A nanobody against a GST N-terminal domain-containing protein

A tryptophan marked the chosen site on the target, a GST N-terminal domain-containing protein. It lay on a strand that led through a short loop into a helix bearing both charged and hydrophobic side chains. Every structure and binding outcome described here was predicted by computation, and none was measured.

Target sequence: MFVKALRVGLGQLIIFIDFITRPRKQQRPVAAQTQVEQAAKGLTLYQFHACPFCVKTRRTLRRLNVPVALRDAKNNEQDRQTLLEQGGKIKVPCLRIEENGQTTWMYESKVIIEYLDKRFAAA

Starting nanobody: DVQLVESGGGVVQPGGSLRLSCVASGYTSSIILMGWYRQAPGKEREKVAHIVSPESPDYADSAKGRFTISRDESKNTVYLQMNSLRPEDTAAYYCRALGITPDSAYWGQGTLVTVSS

In silico complex, binder last:
């Protein structure tokens, strides 16, 4: 009970700090932002809301202004099972990339953030 | 278009090592991620490793500790160093590349790795 309460309290603190320190969104011409939004339709982030690595990844998405769909692998059993069966392991964050009829599952917040930066920072 | 050409496969004894190479040719300026997948007979293709930058590789659990992915962007080449090979590593190994646009996902033709005594 005490350990669980401490863990929940730390998660809520992380969420609160994230909210008050949110990065500014990147601004683009309308045509460029439309292309980014189309590309984002093929992207899905499996994550836990209060996980620090997931927070870091969501902060990167906000900064880059890329509206990627989020799946709750902690509380949604179907999303968690999909992550295990198709991605290979229940580990977050994990980015699902659906492009050209093919799906890529990318783990590790550092890899995900570098991919997002390389793909969208100059967009 | 981008072509991916794998090399370095072959037959090796258990405990041995192989180094796979994949060279990307054609228009390659938009390639973000390179990686390796493998498919054993009768099994689905599975990820072995991905790399965007040398400091942040992503490995499947079966590859951790034994395989090392590396990338030389100046040569548009990705490598897979496979050490402590086991018979269950026997498979066709495929190079994969992802680019900036949705239609820039590519596969190589594959190179066969056989681990047997």
């Amino acid at each position: 009970m005490f350990v669980k309460a401490l863990r929940v309290g730390l998660g809520q603190l992380i969420i609160f700090i994230d909210f008050i320190t949110r990065p500014r969104k990147q601004q683009r011409p309308v045509a460029a932002q439309t292309q980014v939004e189309q590309a984002a339709k093929g992207l899905t982030l499996y994550q836990f809301h209060a996980c620090p690595f997931c927070v870091k990844t969501r902060r990167t998405l906000r900064r880059l202004n890329v509206p990627v769909a989020l799946r709750d692998a902690k509380n949604n059993e179907q999303d968690r099972q999909t992550l295990l069966e198709q991605g290979g392991k229940i580990k977050v964050p994990c980015l699902r990339i659906e492009e050209n009829g093919q799906t890529t599952w990318m783990y590790e917040s550092k890899v995900i953030i570098e991919y997002l930066d390389k793909r969208f920072a100059a967009a | 278009d981008v072509q991916l050409v794998e090399s370095g496969g072959g037959v090796v004894q258990p405990g041995g090592s192989l180094r796979l190479s994949c060279v990307a040719s054609g228009y390659t300026s938009s390639i973000i991620l390179m990686g390796w997948y493998r498919q054993a007979p009768g099994k689905e293709r599975e990820k072995v490793a991905h790399i965007v930058s040398p400091e942040s590789p992503d490995y499947a659990d079966s590859a951790k500790g034994r395989f090392t992915i590396s990338r030389d962007e100046s040569k548009n080449t990705v490598y897979l160093q496979m050490n402590s090979l086991r018979p269950e590593d026997t498979a066709a190994y495929y190079c994969r590349a992802l680019g900036i646009t949705p239609d820039s996902a590519y596969w190589g033709q594959g190179t066969l790795v056989t681990v047997s005594s």

Residues were numbered sequentially along each chain, without an antibody numbering scheme. In the starting model, the binder's CDR1 and CDR2 met the target helix around Glu114 and Tyr115, CDR2 also reached the loop at Tyr107, and CDR3 and the framework lay along the strand. Each trial made substitutions in the best design so far, called the reference.

Trial 1 made I32S in CDR1, where isoleucine had rested against the target's Tyr115, Lys118 and Arg119. Predicted binding was greatly reduced, and no reliable complex emerged. A small polar serine probably could not cover the tyrosine ring and the aliphatic stems of the basic residues.

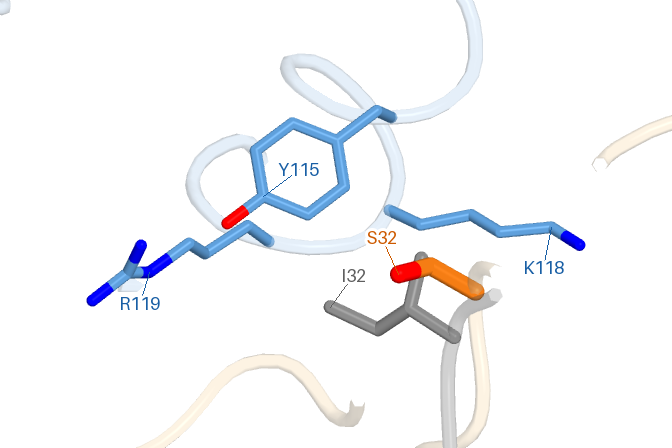
I32S beside the target's Tyr115, Lys118 and Arg119, with the old side chain gray, the new one orange and target residues blue. Throughout, dashed lines are the polar contacts of just the one model drawn; the text counts only contacts that most of the models share.

In trial 2, L33R replaced a leucine that lay against the target's Met106. The variant ranked far worse and could not be docked with confidence. Arginine would bring a long, charged group to a hydrophobic contact, which likely had no good way to accommodate it.

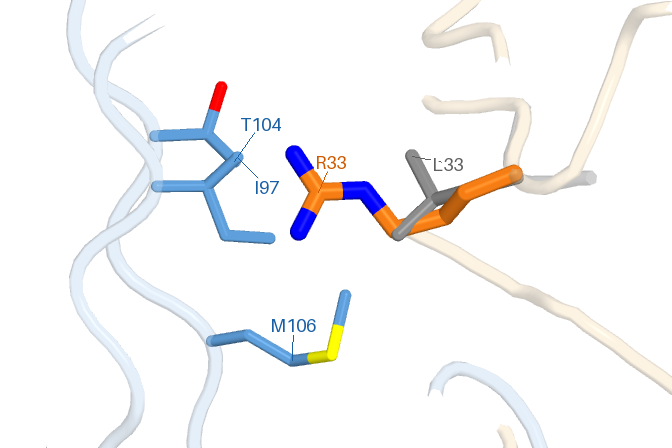
L33R, laid onto the earlier design's pose, with the target's Ile97, Thr104 and Met106.

Trial 3 combined S56P/Y59R/T101A. The binder's Ser56 had touched the target's Lys110 and Val111, the backbone of Tyr59 had hydrogen-bonded to Lys89, and Thr101 had grazed Glu99 and Arg119. Predicted affinity decreased sharply, leaving the binding mode uncertain. Proline may have distorted CDR2, or arginine may have been repelled by the target's Lys89, but the effects could not be separated.

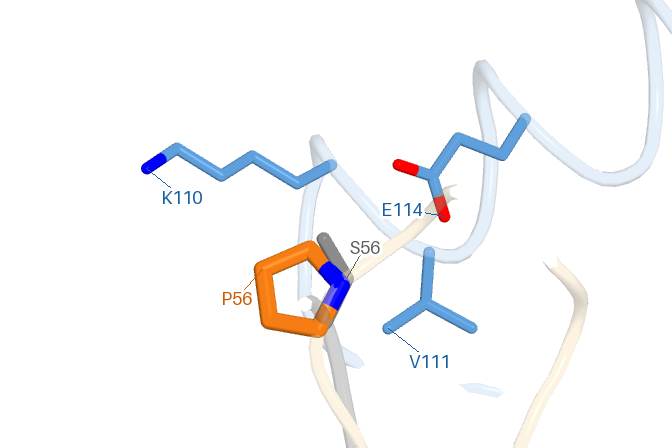
S56P, superimposed on the earlier design's pose, with the target's Lys110, Val111 and Glu114.

Trial 4 tested H50S, at a CDR2 histidine that only brushed the target's Thr104 and Trp105. It was computed to be highly unfavorable, with no dependable placement of the binder. Such light contacts did not explain the loss; the histidine may have supported the binder's own shape.

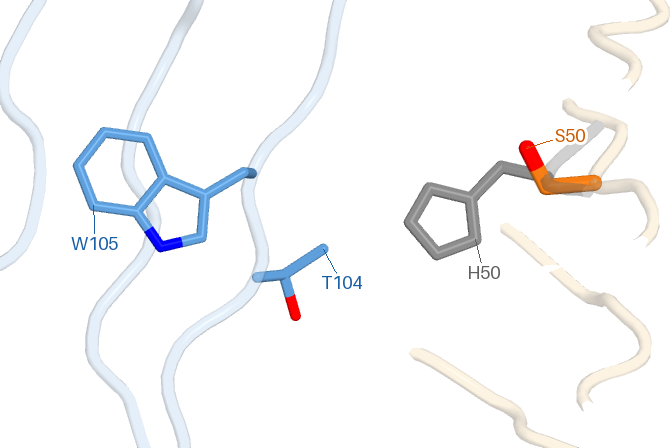
H50S with the target's Thr104 and Trp105.

V52H, in trial 5, replaced a valine nestled against the target's Glu114 and Lys118. It was predicted to weaken binding severely, and the model settled on no clear arrangement. A flat, polar ring probably fitted this part of the helix less well than a branched aliphatic group.

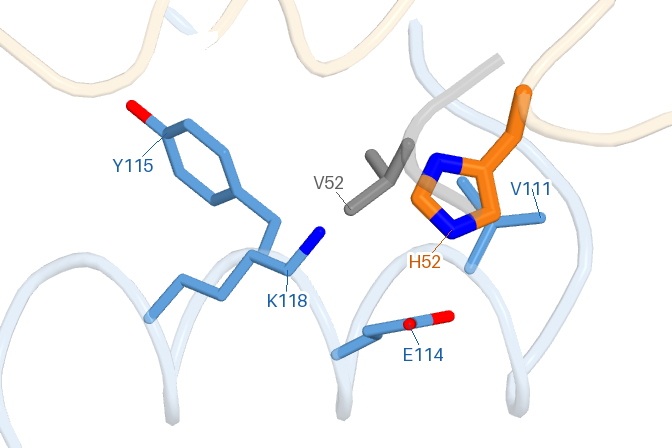
V52H with the target's Val111, Glu114, Tyr115 and Lys118.

Trial 6 made D58H. The binder's aspartate had leaned on the target's Tyr107 and hydrogen-bonded to its backbone. This design ranked much worse and lacked a trustworthy pose. A carboxylate is a strong acceptor for a backbone amide, and histidine was presumably a poor substitute.

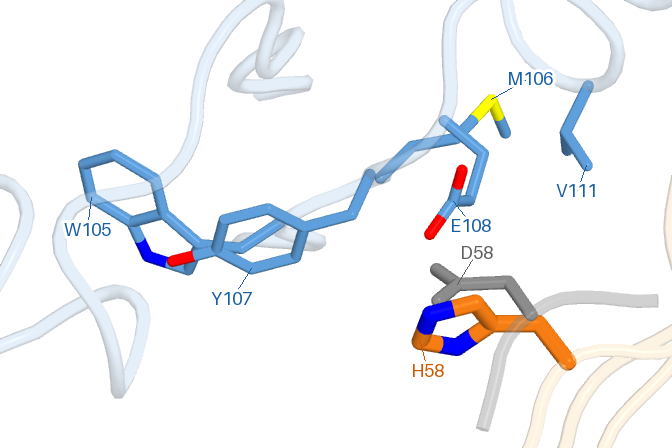
D58H with the target's Trp105, Met106, Tyr107, Glu108 and Val111.

Trial 7 exchanged the same aspartate, with its bond to the target's Tyr107, through D58W. Predicted binding was strongly reduced, and the docking was again unreliable. The bulky indole offered more surface but no comparable acceptor, which suggested that the hydrogen bond mattered more.

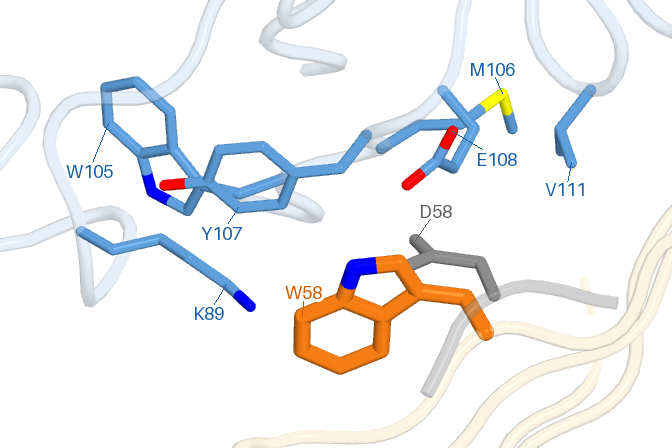
D58W with the target's Lys89 and the stretch from Trp105 to Glu108.

In trial 8, S56R lengthened the side chain that sat against the target's Lys110 and Val111. Predicted affinity decreased, and the complex was poorly defined. Arginine may have been too large for the start of the helix, and its charge would have approached the target's Lys110.

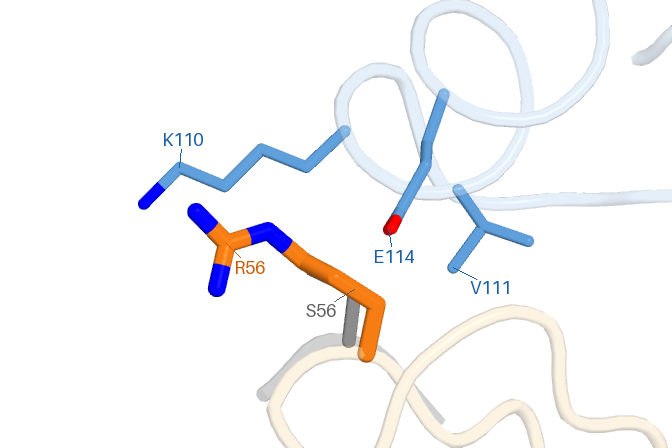
S56R with the target's Lys110, Val111 and Glu114.

Trial 9 introduced H50P at the histidine that skimmed the target's Thr104 and Trp105. The substitution was predicted to weaken binding greatly and yielded no convincing complex. Like serine, proline removed the ring, and it may also have strained the binder's backbone.

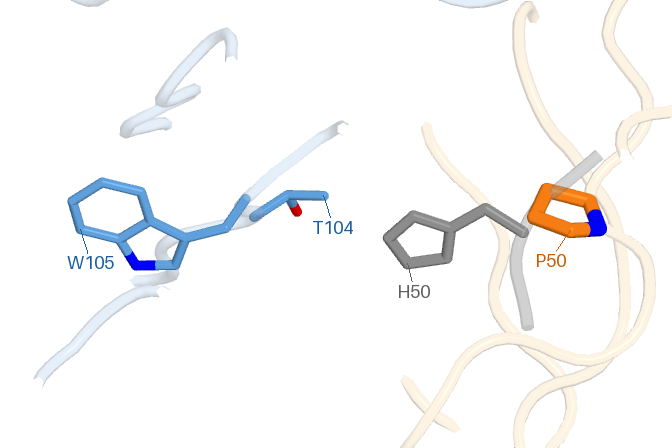
H50P with the target's Thr104 and Trp105.

Trial 10 joined H50N/L98D/T101L. The binder's Leu98 had lain against the target's Thr104, whereas His50 and Thr101 had made only glancing contacts. The combination ranked far worse, with its placement unresolved. Turning a contacting leucine into an acid was a plausible cost, although earlier trials suggested that losing the histidine could have been enough.

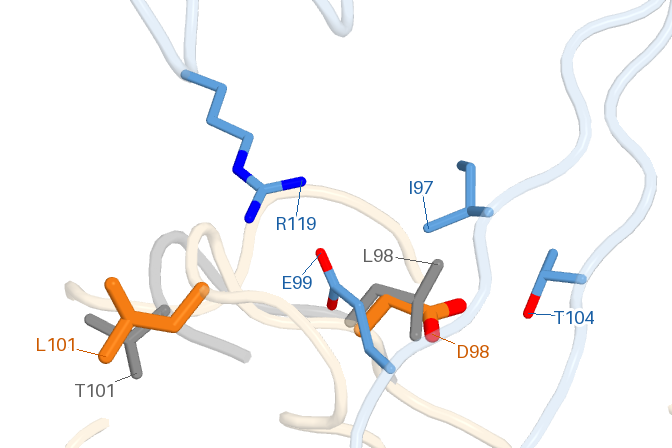
L98D and T101L, laid onto the earlier design's pose, with the target's Ile97, Glu99, Thr104 and Arg119.

Trial 11 made D58E, at the aspartate bonded to the backbone of the target's Tyr107. Predicted binding was improved, and this design became the reference. Glutamate kept the hydrogen bond while lying along the target's Met106, Tyr107 and Glu108. Elsewhere, the backbone of the binder's Glu55 bonded to the target's Lys110, and the binder's Pro102 met Glu99. The extra methylene apparently broadened the contact without sacrificing the acceptor.

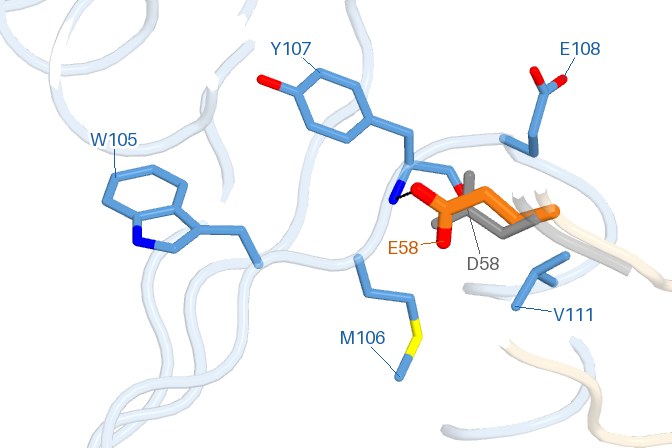
D58E with the target's Trp105, Met106, Tyr107, Glu108 and Val111.

Trial 12 applied S53D/S56N/G99Q. Both binder serines hydrogen-bonded to the target's Glu114 in the new reference, Ser56 also touched Val111, and Gly99 lay at the fringe of Tyr115. The set was computed to be very unfavorable, and no credible pose was found. Disturbing both hydroxyl donors to the glutamate may have been responsible, but no single substitution could be blamed.

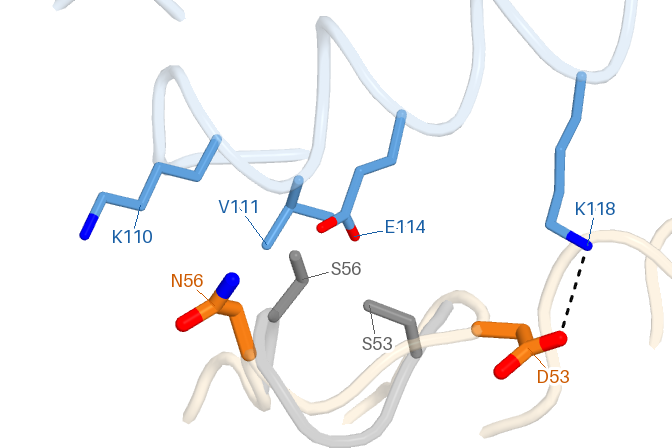
S56N and S53D with the target's Lys110, Val111, Glu114 and Lys118.

Trial 13 brought together V52I/I100R/D103G. The binder's Val52 had contacted the target's Glu114 and Lys118, the backbone of Ile100 had bonded to Arg119, and Asp103 had brushed Asn100. Predicted affinity increased, and all three were carried forward. Ile52 now also reached the target's Val111 and Tyr115, Arg100 bonded to the backbone of Lys118, and the backbone of Gly103 bonded to Glu99. This model lost the contacts of the binder's Leu33 with Met106 and Pro102 with Glu99, along with a salt bridge from its Glu73 to Lys118. Fuller coverage of the helix and the new hydrogen bonds could each have contributed.

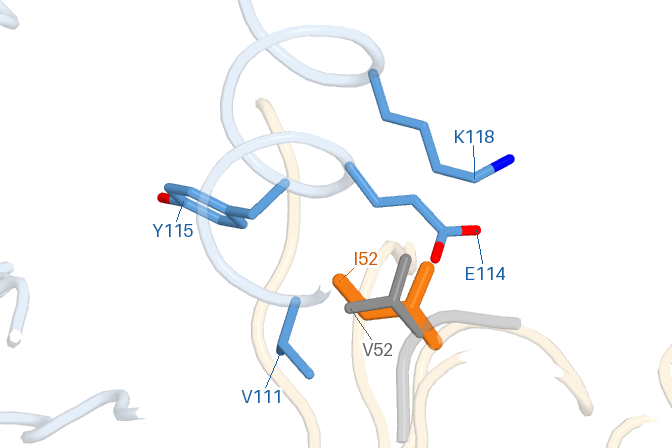
V52I with the target's Val111, Glu114, Tyr115 and Lys118.

In trial 14, P57T replaced a CDR2 proline in marginal contact with the target's Val111. The variant ranked better and became the reference. Threonine only grazed the target's Glu108 and Val111, but the backbone of the binder's Tyr59 regained a hydrogen bond to Lys89 that had lapsed. The benefit was probably indirect, perhaps because removing proline let the loop settle.

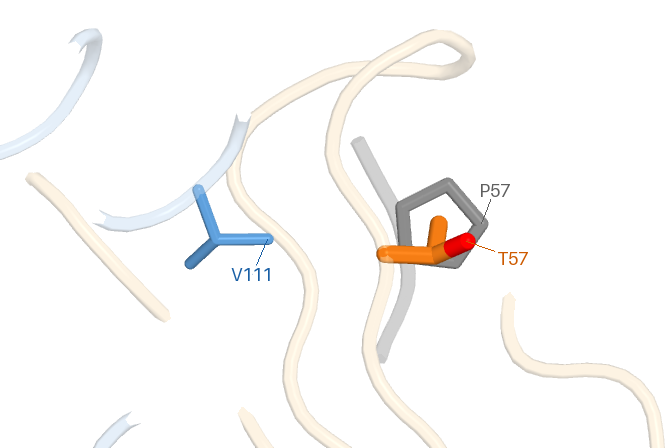
P57T with the target's Val111.

Trial 15 tested I52Y/T57I/G103Q. The binder's Ile52 had spanned the target's Val111, Glu114, Tyr115 and Lys118, Thr57 had made light contacts, and Gly103 had bonded to Glu99. Predicted binding was reduced. Tyr52 touched only Glu114, Ile57 stayed peripheral, and Gln103 merely brushed the target's Asn100. The binder's Ser53 and Ser56 lost their bonds to Glu114, and Leu98 left Thr104. New contacts from the binder's Leu33, Ser56 and Pro102 evidently did not compensate. The large ring may have pushed CDR2 out of position, though it was not tested alone.

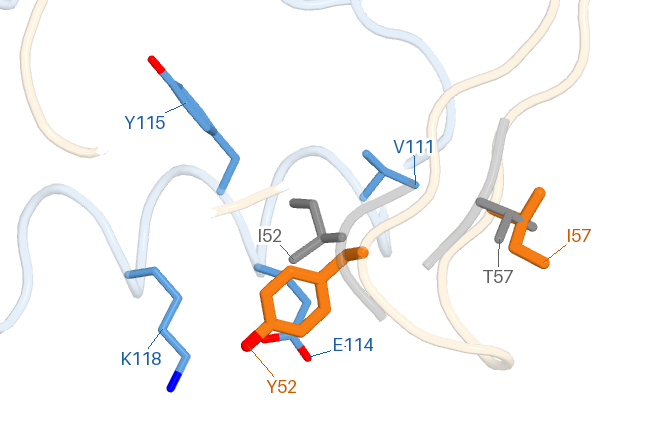
I52Y and T57I with the target's Val111, Glu114, Tyr115 and Lys118.

Trial 16 made E58Y/Y59L/R96F. The binder's Glu58 had bonded to the backbone of the target's Tyr107, Tyr59 to Lys89, and Arg96 to Gln102 and Thr104. Together the substitutions were predicted to weaken binding greatly. Tyr58 still lay against the target's Tyr107 and Glu108, Phe96 rested on Thr104, and Leu59 had no lasting contact. The binder's His50 gained a contact with Met106, but the hydrogen bonds at all three positions were gone. Nonpolar contact seemed a poor exchange for them.

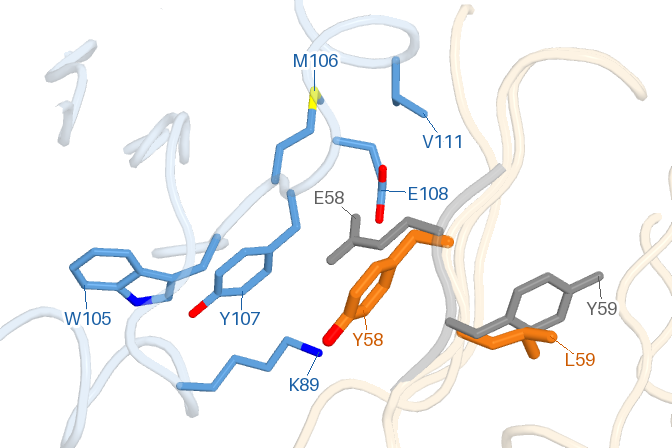
E58Y and Y59L with the target's Lys89, Met106, Tyr107 and Glu108.

Trial 17 combined S53D/G99T/G103N. The binder's Ser53 had bonded to the target's Glu114, Gly99 had skimmed Tyr115, and Gly103 had bonded to Glu99. Predicted binding was essentially unchanged, so the reference was kept. Asp53 put a like charge near Glu114, Ser56 lost its bond there, and Thr99 made no consistent contact. Meanwhile, the backbones of the binder's Asn103 and Ala105 bonded to the target's Asn100 and Gln102, respectively. These gains may have offset the losses. Aspartate at position 53 was thus tolerable here, and may not have been the main problem in trial 12.

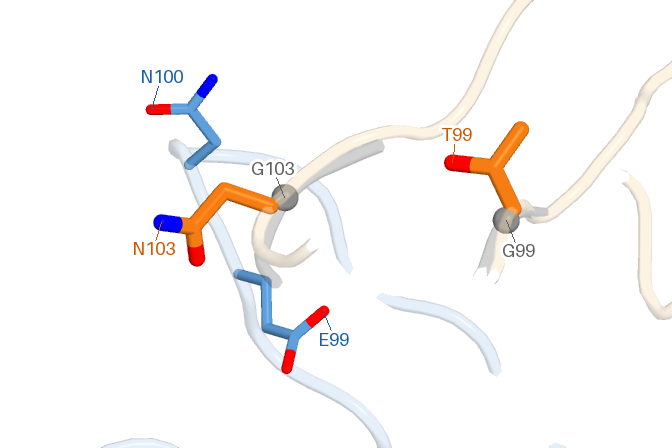
G103N and G99T with the target's Glu99 and Asn100.

Trial 18 made L33I, at a leucine that was again seen against the target's Met106. The design ranked worse. Isoleucine kept that contact and added one with the target's Tyr115, so the contacts did not account for the result. Branching nearer the backbone may have fitted less comfortably.

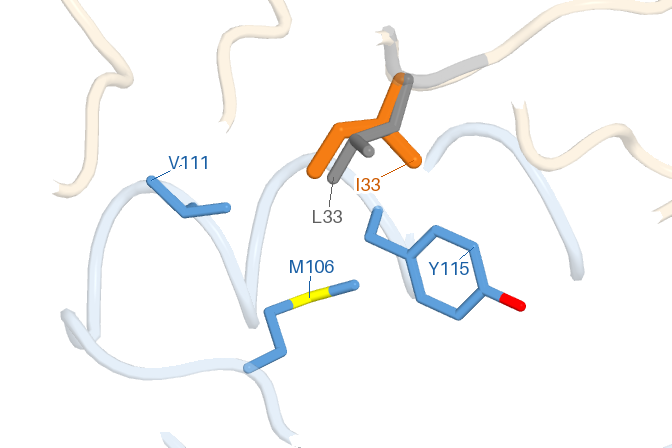
L33I with the target's Met106, Val111 and Tyr115.

Trial 19 introduced I52Y/T57P/G103T, replacing the binder's isoleucine on the target helix, the threonine near Glu108 and Val111, and the glycine bonded to Glu99. Predicted affinity decreased steeply, and the binder could not be placed reliably. Restoring proline undid an earlier gain, and tyrosine had already appeared in an unfavorable set, but their shares of the loss were unknown.

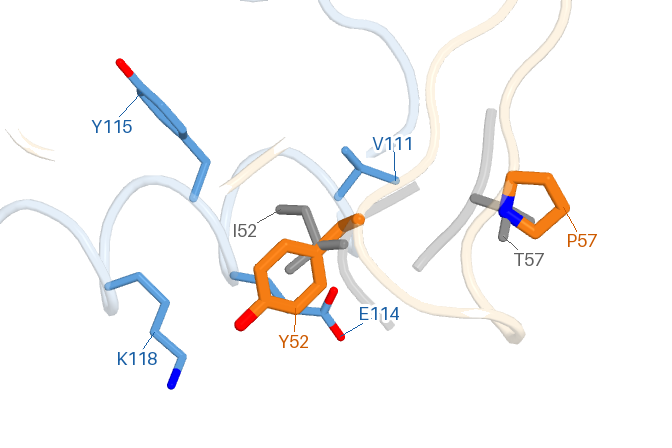
I52Y and T57P with the target's Val111, Glu114, Tyr115 and Lys118.

The best design overall was that of trial 14, carrying V52I/P57T/D58E/I100R/D103G. It ranked far better than the starting nanobody, and its interface was predicted with confidence.

Final nanobody: DVQLVESGGGVVQPGGSLRLSCVASGYTSSIILMGWYRQAPGKEREKVAHIISPESTEYADSAKGRFTISRDESKNTVYLQMNSLRPEDTAAYYCRALGRTPGSAYWGQGTLVTVSS

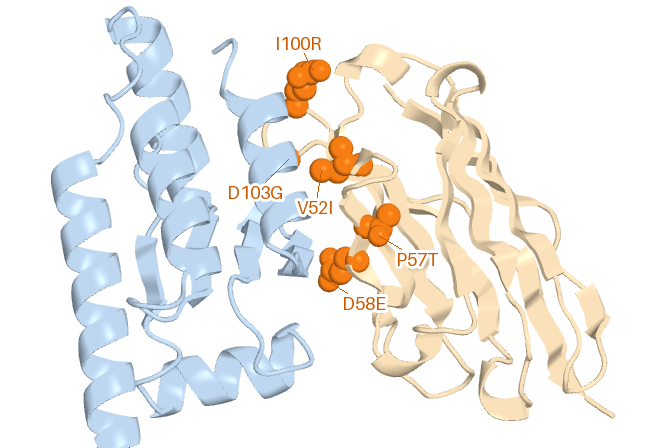
The whole final complex, with the target pale blue, the binder pale orange and the side chains that differ from the start as orange spheres.

The predictions favored a binder that covered the target helix with aliphatic side chains: Ile32 against Tyr115, Lys118 and Arg119, and Ile52 across Val111, Glu114, Tyr115 and Lys118. On the strand, they favored the binder's Leu33 against Met106 and retained Leu98 against Thr104. The clearest polar preference was an acid at binder position 58, best as glutamate, to bond with the backbone of the target's Tyr107. The best model also used the binder's Ser53 and Ser56 to engage Glu114, Arg96 to engage Gln102 and Thr104, and framework Lys47 and Asp61 to hold the Trp105 backbone and Lys89, respectively. His50 and Thr57 were preferred despite little direct contact, while Arg100 and Gly103 were supported only together with Ile52.

The predictions argued against aromatic rings at binder positions 52 and 58, serine at 32, arginine at 33 or 56, isoleucine at 33, proline at 57, and replacement of His50. Overall, they favored modest extensions that preserved the chemistry of an existing contact.